# Side-chain choices in a minibinder for Arabidopsis PTEN2A

The target was the C2 tensin-type domain of PTEN2A, a lipid and protein phosphatase from Arabidopsis thaliana. Its binding site spanned several strands with adjoining loops and a short helix, a surface that mixed hydrophobic and charged side chains.

Target sequence: GRRCMLRGFRLHRCPYWIRPSITISDHNGVLFTTKKHPRTKDLSPEDFWFSAPKKGVMVFALPGEPGLTELAGDFKIQFHDRQGDFYCWLNTTMMENRVILKTSELDGFDKRKLPSPGFMVEVVLADI

Starting minibinder, 64 residues: MTKEEIEENAEIFLEIIKIAKAIEPDQSKEEILEKAKKILERKGYFETISVKELEKRYDKVMSN

Computed backbone of the complex, before any changes:
Amino acid sequence: GRRCMLRGFRLHRCPYWIRPSITISDHNGVLFTTKKHPRTKDLSPEDFWFSAPKKGVMVFALPGEPGLTELAGDFKIQFHDRQGDFYCWLNTTMMENRVILKTSELDGFDKRKLPSPGFMVEVVLADI
Amino acid sequence: MTKEEIEENAEIFLEIIKIAKAIEPDQSKEEILEKAKKILERKGYFETISVKELEKRYDKVMSN
């Protein structure tokens, strides 16, 4: 399958109170989590999400050190929020380098309590 | 935490900002520096590194 690097996420139209912790995994286990990574474990989520107000997005950038988060094939993105986790499974061979997920493409998410109209998760990859 | 560790953490944070700006170039320098200041204040490092020094490091990182 296609090998790539996960670069980060852009959350579109995200309410100010949603700043999730992040876990990336595949069928073999956890590849990255903000809860344990040396560059994020001592930060609260408010510290590692960056606001870009002109674009109405918040940005998380995966650290380049130590180690890159390499993906090949199936992987799961899980966002841990106080009001509930939401997640999706993706496959690198099915994706462009930027892919946008609507709330209907996210699992675990309580659709009756949507964070805002037009909330979307954008996944940013780079080719290796 | 030693002065060397504080400086290392500031450089790591600014490296992450470089990647974040590549993902979303609309992030302003002022917003990034203010966030860095708040993180340093919360961790108790503010008195060991100034906003002017953070700005110089930001400029150096972003020129690469």
């Amino acid at each position: 399958g296609r090998r790539c690097m996960l670069r980060g996420f852009r959350l579109h139209r995200c309410p100010y109170w949603i700043r999730p912790s992040i876990t990336i995994s595949d069928h073999n286990g956890v590849l990255f989590t903000t809860k344990k990574h040396p560059r994020t474990k001592d930060l609260s989520p408010e510290d590692f999400w960056f606001s870009a107000p002109k674009k109405g997005v918040m940005v998380f950038a995966l650290p380049g050190e130590p180690g890159l988060t390499e993906l090949a094939g199936d992987f799961k993105i899980q966002f841990h929020d106080r009001q509930g986790d939401f997640y999706c499974w993706l496959n690198t061979t099915m994706m462009e380098n930027r892919v946008i997920l609507k709330t209907s493409e996210l699992d675990g998410f309580d659709k009756r309590k949507l964070p805002s109209p037009g909330f979307m998760v954008e996944v940013v990859l780079a080719d290796i | 935490m030693t002065k060397e560790e504080i400086e290392e953490n500031a450089e790591i944070f600014l490296e992450i900002i470089k990647i974040a700006k590549a993902i979303e170039p609309d992030q302003s320098k002022e917003e990034i520096l203010e966030k860095a200041k708040k993180i340093l204040e919360r961790k108790g490092y503010f008195e060991t590194i100034s906003v002017k020094e953070l700005e110089k490091r930001y400029d150096k990182v972003m020129s690469n």

Every structure and binding outcome here was predicted, with no affinity measurements behind it. Each design was made from, and compared with, the best sequence so far, called the parent.

1. I17A+I19T greatly improved predicted binding over the start, which could not be placed reliably on the target. In the binder's first helix, Ala17 now rested against target Phe50, while Thr19 met target Arg7, Ala61 and Leu62 and hydrogen-bonded to the Leu62 backbone. Smaller side chains may have let the helix settle, with the threonine hydroxyl adding an anchor that isoleucine lacks. Neither substitution was tested alone, and both were carried forward.

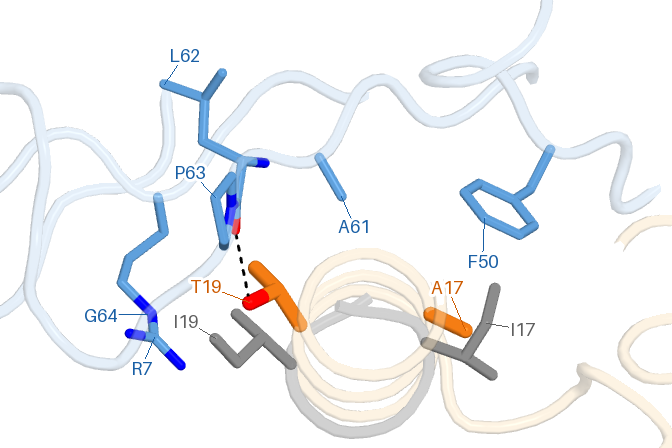
I17A and I19T near target Arg7, Phe50, Ala61 and Leu62, with old side chains gray, new ones orange and target residues blue. In every panel, a dashed line is a polar contact in that particular model; a bond that most other predictions lack is treated as absent in the text.

2. E15N+Q27F left predicted binding about the same. Binder Asn15 sat against target Pro63, which glutamate had only grazed. In the binder's loop, Phe27 covered target Phe50, Ser51, Ala52, Pro53 and Val59, a patch that glutamine had scarcely reached. The contacts did not explain why this closer fit brought no gain, and the parent was kept.

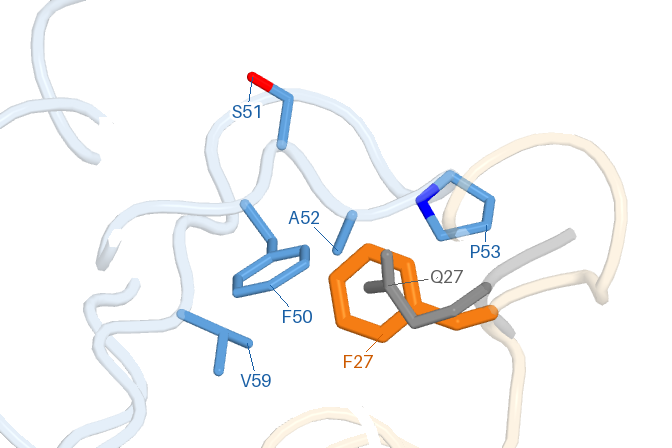
Q27F beside target Phe50, Ser51, Ala52, Pro53 and Val59.

3. T19M+E24Q was predicted to weaken binding severely. In the parent, Thr19 had bonded to the backbone of target Leu62, and loop residue Glu24 had formed a salt bridge with target Arg10. The variant had no reliable placement, so its contacts could not be read. Losing a hydroxyl and a negative charge together plausibly removed both anchors.

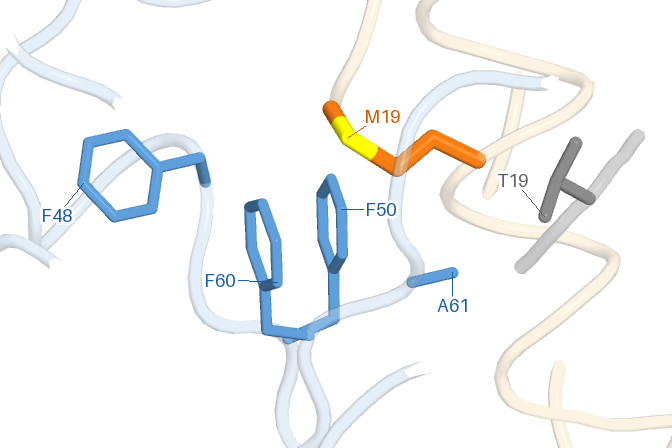
T19M with target Phe48, Phe50, Phe60 and Ala61, the old binder overlaid on the new pose.

4. With E15N+A22E, the modelled interaction got slightly stronger. Ala22, in the binder's first helix, had only brushed target Arg7 and Arg98, whereas Glu22 made a salt bridge with Arg7 and a backbone hydrogen bond to Arg98. Binder Asn15 again lay against target Pro63. An acid would be expected to suit this basic patch, although its contribution was not isolated. This design became the parent.

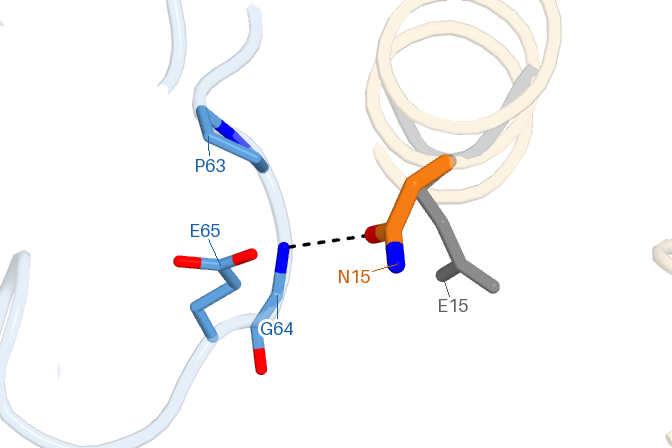
E15N next to target Pro63, Gly64 and Glu65.

5. Predicted binding was essentially unchanged by N9K+N15T. On the first helix, binder Lys9 replaced asparagine's hydrogen bond to target Asp42 with a salt bridge, while Thr15 made only glancing contact around target Pro63. Elsewhere, the bridge between binder Glu22 and target Arg7 disappeared. Gains and losses may have cancelled, and neither substitution was kept.

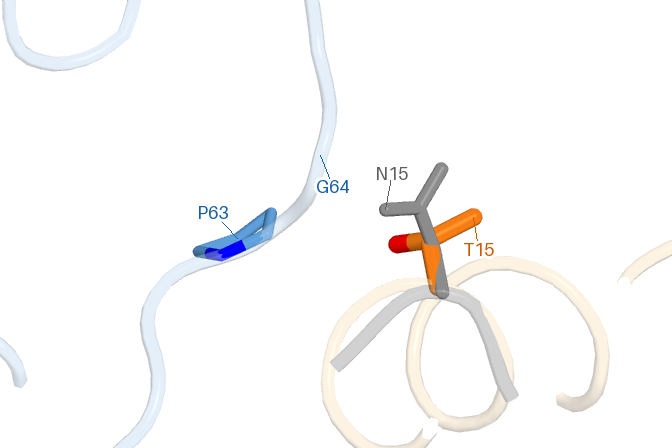
N15T alongside target Pro63 and Gly64.

6. I12L+T19Y was expected to reduce affinity. Leu12, in the binder's first helix, fitted more closely against target Thr40, Leu43 and Pro63 than isoleucine had. Binder Tyr19, however, lay against target Arg7, Pro63 and Gly64 without the hydrogen bonds that the parent's threonine made to Arg7 and the Leu62 backbone. Tyrosine also has a hydroxyl, but its ring probably held that group too far out to serve the same role.

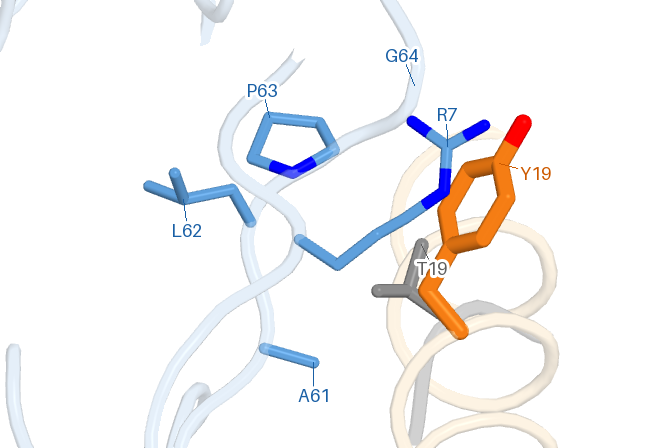
T19Y among target Arg7, Ala61, Leu62, Pro63 and Gly64.

7. N9E+N15E was predicted to destabilize the complex greatly. Binder Asn9 had hydrogen-bonded to target Asp42, but Glu9 found no lasting partner, and Glu15 only skimmed target Pro63 and Gly64. Binder Ile16 also lost contact with target Phe48 and Ala61. Extra negative charge may have been unwelcome near the target's acidic loop residues, though the loss could not be assigned to either glutamate alone.

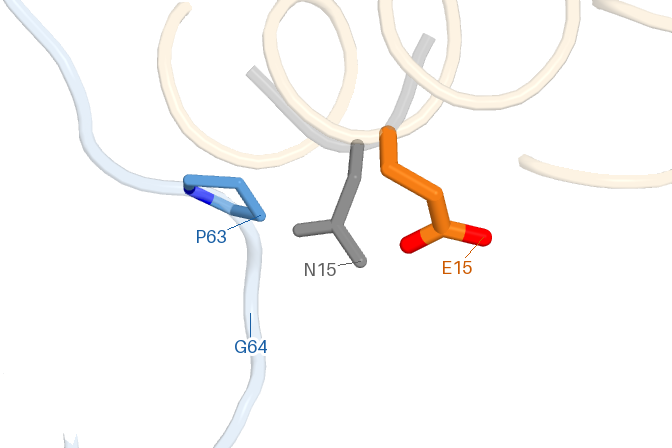
N15E near target Pro63 and Gly64.

8. F13Y+R42H made little difference to predicted binding. Tyr13, on the binder's first helix, leaned on target Phe50 as phenylalanine had. On the second helix, His42 gave up arginine's salt bridge with target Asp47 and made no steady contact in its place. That bridge therefore seemed dispensable in this setting. The parent stayed as it was.

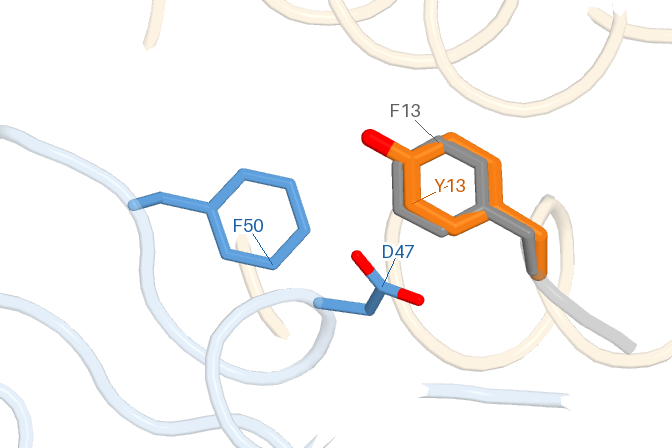
F13Y with target Asp47 and Phe50.

9. The modelled interaction got weaker with A20T+E24Y. In the binder's first helix, Thr20 kept alanine's contact with target Phe50 and added Val59. Binder Tyr24 spread across target Arg10, Ala52, Val57 and Val59, but could not reproduce glutamate's salt bridge to Arg10. The lost charge pair, the added bulk at either position, or both could have outweighed the broader contact.

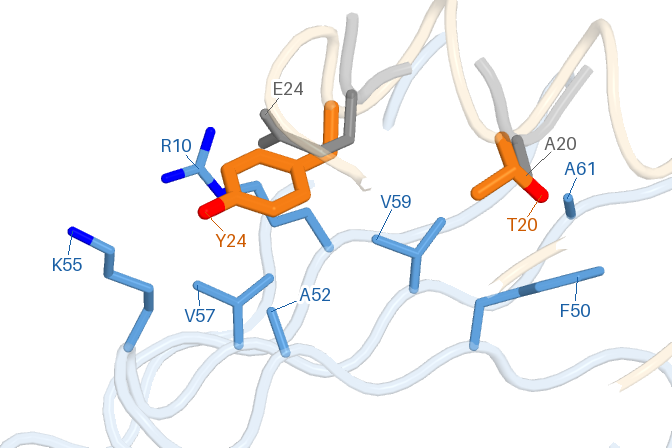
A20T and E24Y near target Arg10, Phe50, Ala52, Val57 and Val59.

10. N15W+I16V reduced predicted binding. Ile16 of the binder's first helix had nestled among target Phe48, Phe50, Ala61 and Pro63, whereas the shorter valine met only Arg39 and Phe50. Binder Trp15 left target Pro63 and hardly engaged Arg39 and Glu65. The hydrogen bond from binder Thr19 to target Arg7 went too. Valine probably underfilled the hydrophobic patch, with little compensation from tryptophan.

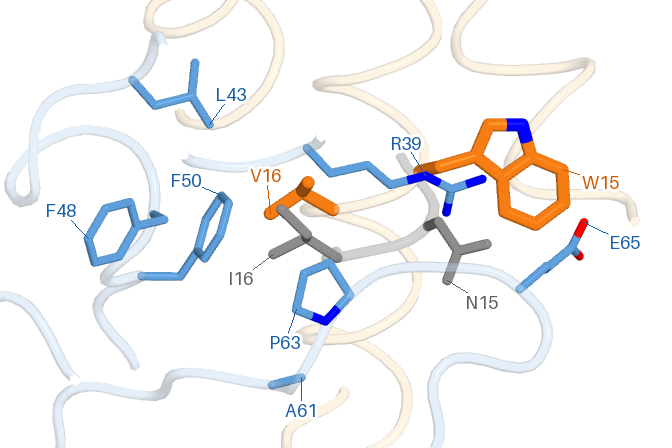
N15W and I16V with target Arg39, Phe48, Phe50, Ala61, Pro63 and Glu65.

11. F13Y+D26K was predicted to weaken binding. Binder Tyr13 retained the contact with target Phe50, and loop residue Lys26 reached target Pro53, where aspartate had had no stable partner. Meanwhile, binder Ala17, Thr19 and Glu24 lost their packing against target Phe50, Leu62 and Val59, respectively. Since F13Y had been tolerated in design 8, the charge reversal in the loop was the likelier cause.

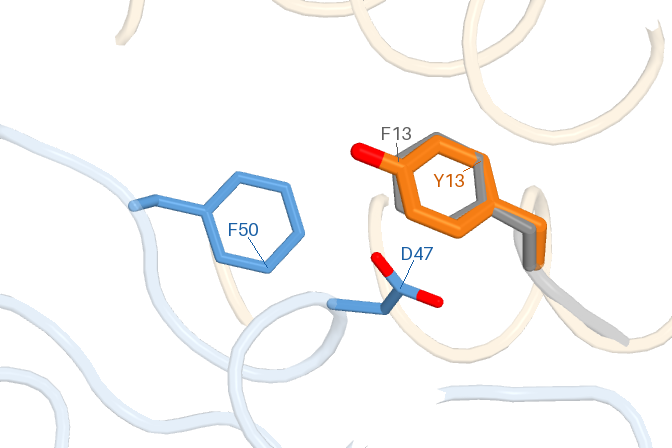
F13Y beside target Asp47 and Phe50.

12. With N9E+E24N, expected affinity stayed roughly level. Binder Glu9 touched target Leu43, but sat near the like charge of Asp42 instead of hydrogen-bonding to it. Binder Asn24 traded the salt bridge with target Arg10 for a hydrogen bond and stayed against Val59. A new bridge between binder Glu8 and target Lys41 may have offset these costs. The parent was retained, but the result suggested that a neutral polar residue could serve at binder position 24.

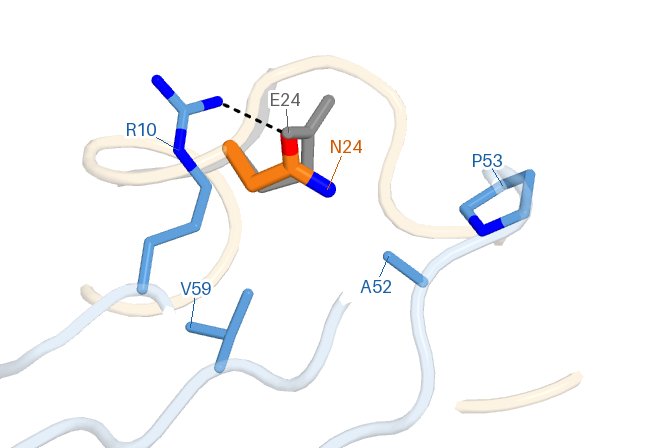
E24N near target Arg10, Ala52, Pro53 and Val59.

13. T19Y+K35I was predicted to destabilize the complex. Binder Tyr19 again lay on target Pro63 and Gly64 without threonine's hydrogen bonds. In the second helix, Lys35 had bonded to the backbones of target Glu46 and Trp49 and touched Asp47, while Ile35 simply contacted target Phe50. Both substitutions exchanged directional polar bonds for packing, which probably located the binder less precisely.

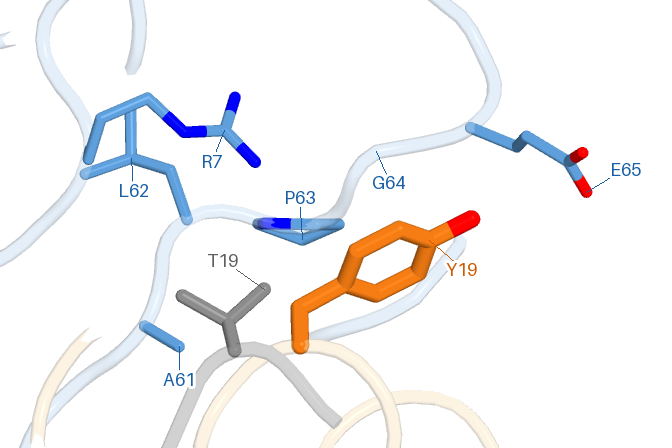
T19Y with target Arg7 and the stretch from Ala61 to Glu65.

14. F13Y+I23M had no appreciable effect on the modelled interaction. Binder Tyr13 remained against target Phe50. At the end of the first helix, Met23 preserved isoleucine's contacts with target Gly8, Val59 and Val124 and added Arg7 and Phe9, while its backbone hydrogen bond moved from target Arg98 to Arg10. Another sizeable hydrophobic residue apparently fitted this strand surface equally well, and the parent was not replaced.

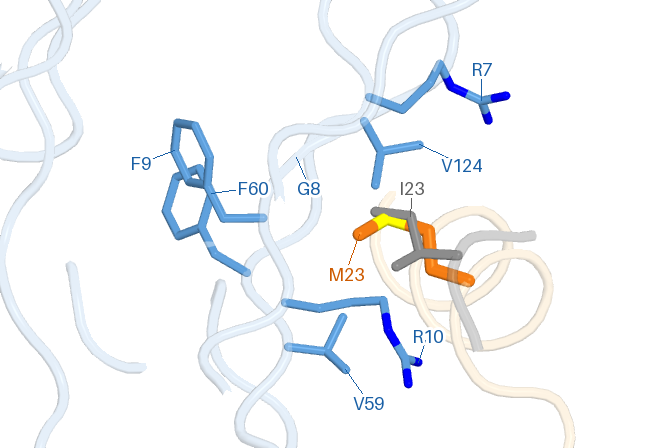
I23M among target Arg7, Gly8, Phe9, Arg10, Val59 and Val124.

15. A20I+I23V sharply reduced predicted binding. Binder Ile20 still met target Phe50, as alanine had, but Val23 lost the contacts with target Arg10 and Val124 and the backbone bond to Arg98. The binder shifted, separating its Phe13 from target Phe50 and bringing its Lys18 near the positive charge of target Arg7. Adding bulk at one helical turn while removing it at the next may have unseated the helix.

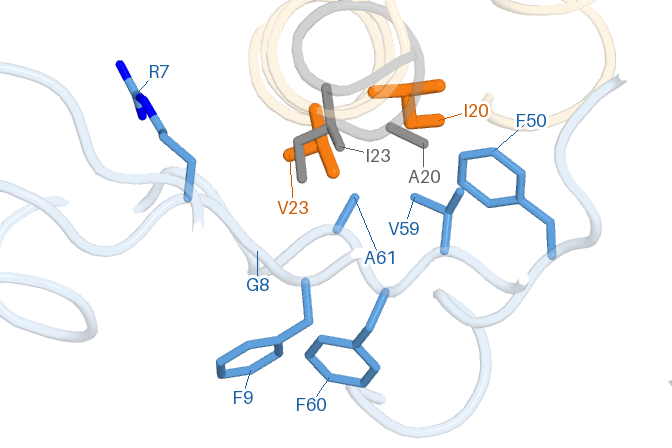
A20I and I23V near target Arg7, Gly8, Phe50 and Val59.

16. Q27F+I32L was expected to enhance affinity. Binder Phe27 replaced glutamine's fleeting contacts with a close fit over target Phe50, Ser51, Ala52, Pro53 and Val59. Leu32, in the second helix, met target Phe50 as isoleucine had, and binder Tyr45 gained a hydrogen bond to target Asp42. An aromatic ring plausibly suited this largely nonpolar patch. Because Q27F had brought no gain in design 2, however, any benefit from it may have depended on Leu32 or the newer parent. Both substitutions were kept.

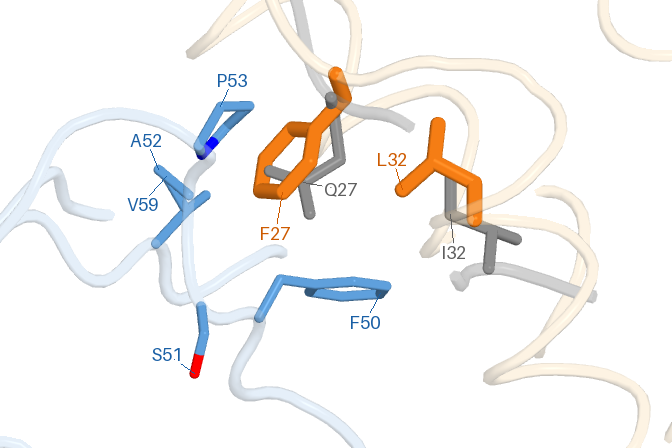
Q27F and I32L beside target Phe50, Ser51, Ala52, Pro53 and Val59.

Design 16 was the best overall, carrying E15N+I17A+I19T+A22E+Q27F+I32L. Its interface was modelled with confidence, and its predicted binding was far better than that of the start.

Final sequence: MTKEEIEENAEIFLNIAKTAKEIEPDFSKEELLEKAKKILERKGYFETISVKELEKRYDKVMSN

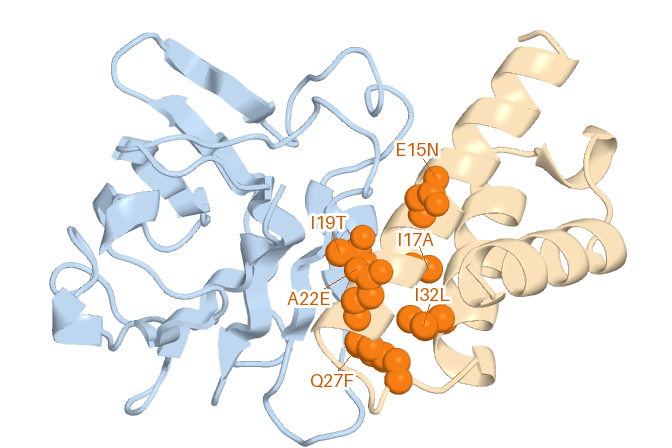
The final complex, with the target pale blue, the binder pale orange and side chains that differ from the start as orange spheres.

Taken together, the predictions favored a hydrophobic cluster around target Phe50, supplied by binder positions 13, 16, 20, 27 and 32. Phenylalanine or tyrosine served at 13, and the best combination had isoleucine at 16, small alanines at 17 and 20, phenylalanine at 27 and leucine at 32. Binder position 23 accepted isoleucine or methionine against target Val59 and Val124.

Around that core, the models favored well-placed polar groups: binder Thr19 at the backbone of target Leu62, Lys35 at the backbones of target Glu46 and Trp49, Glu22 facing target Arg7, and glutamate or possibly asparagine at 24 facing target Arg10. They disfavored designs with bulky residues at binder position 19, larger residues at 20, valine at 16 or 23, lysine at 26, or glutamates at both 9 and 15. Since the substitutions came in pairs, these preferences for individual positions remained inferences.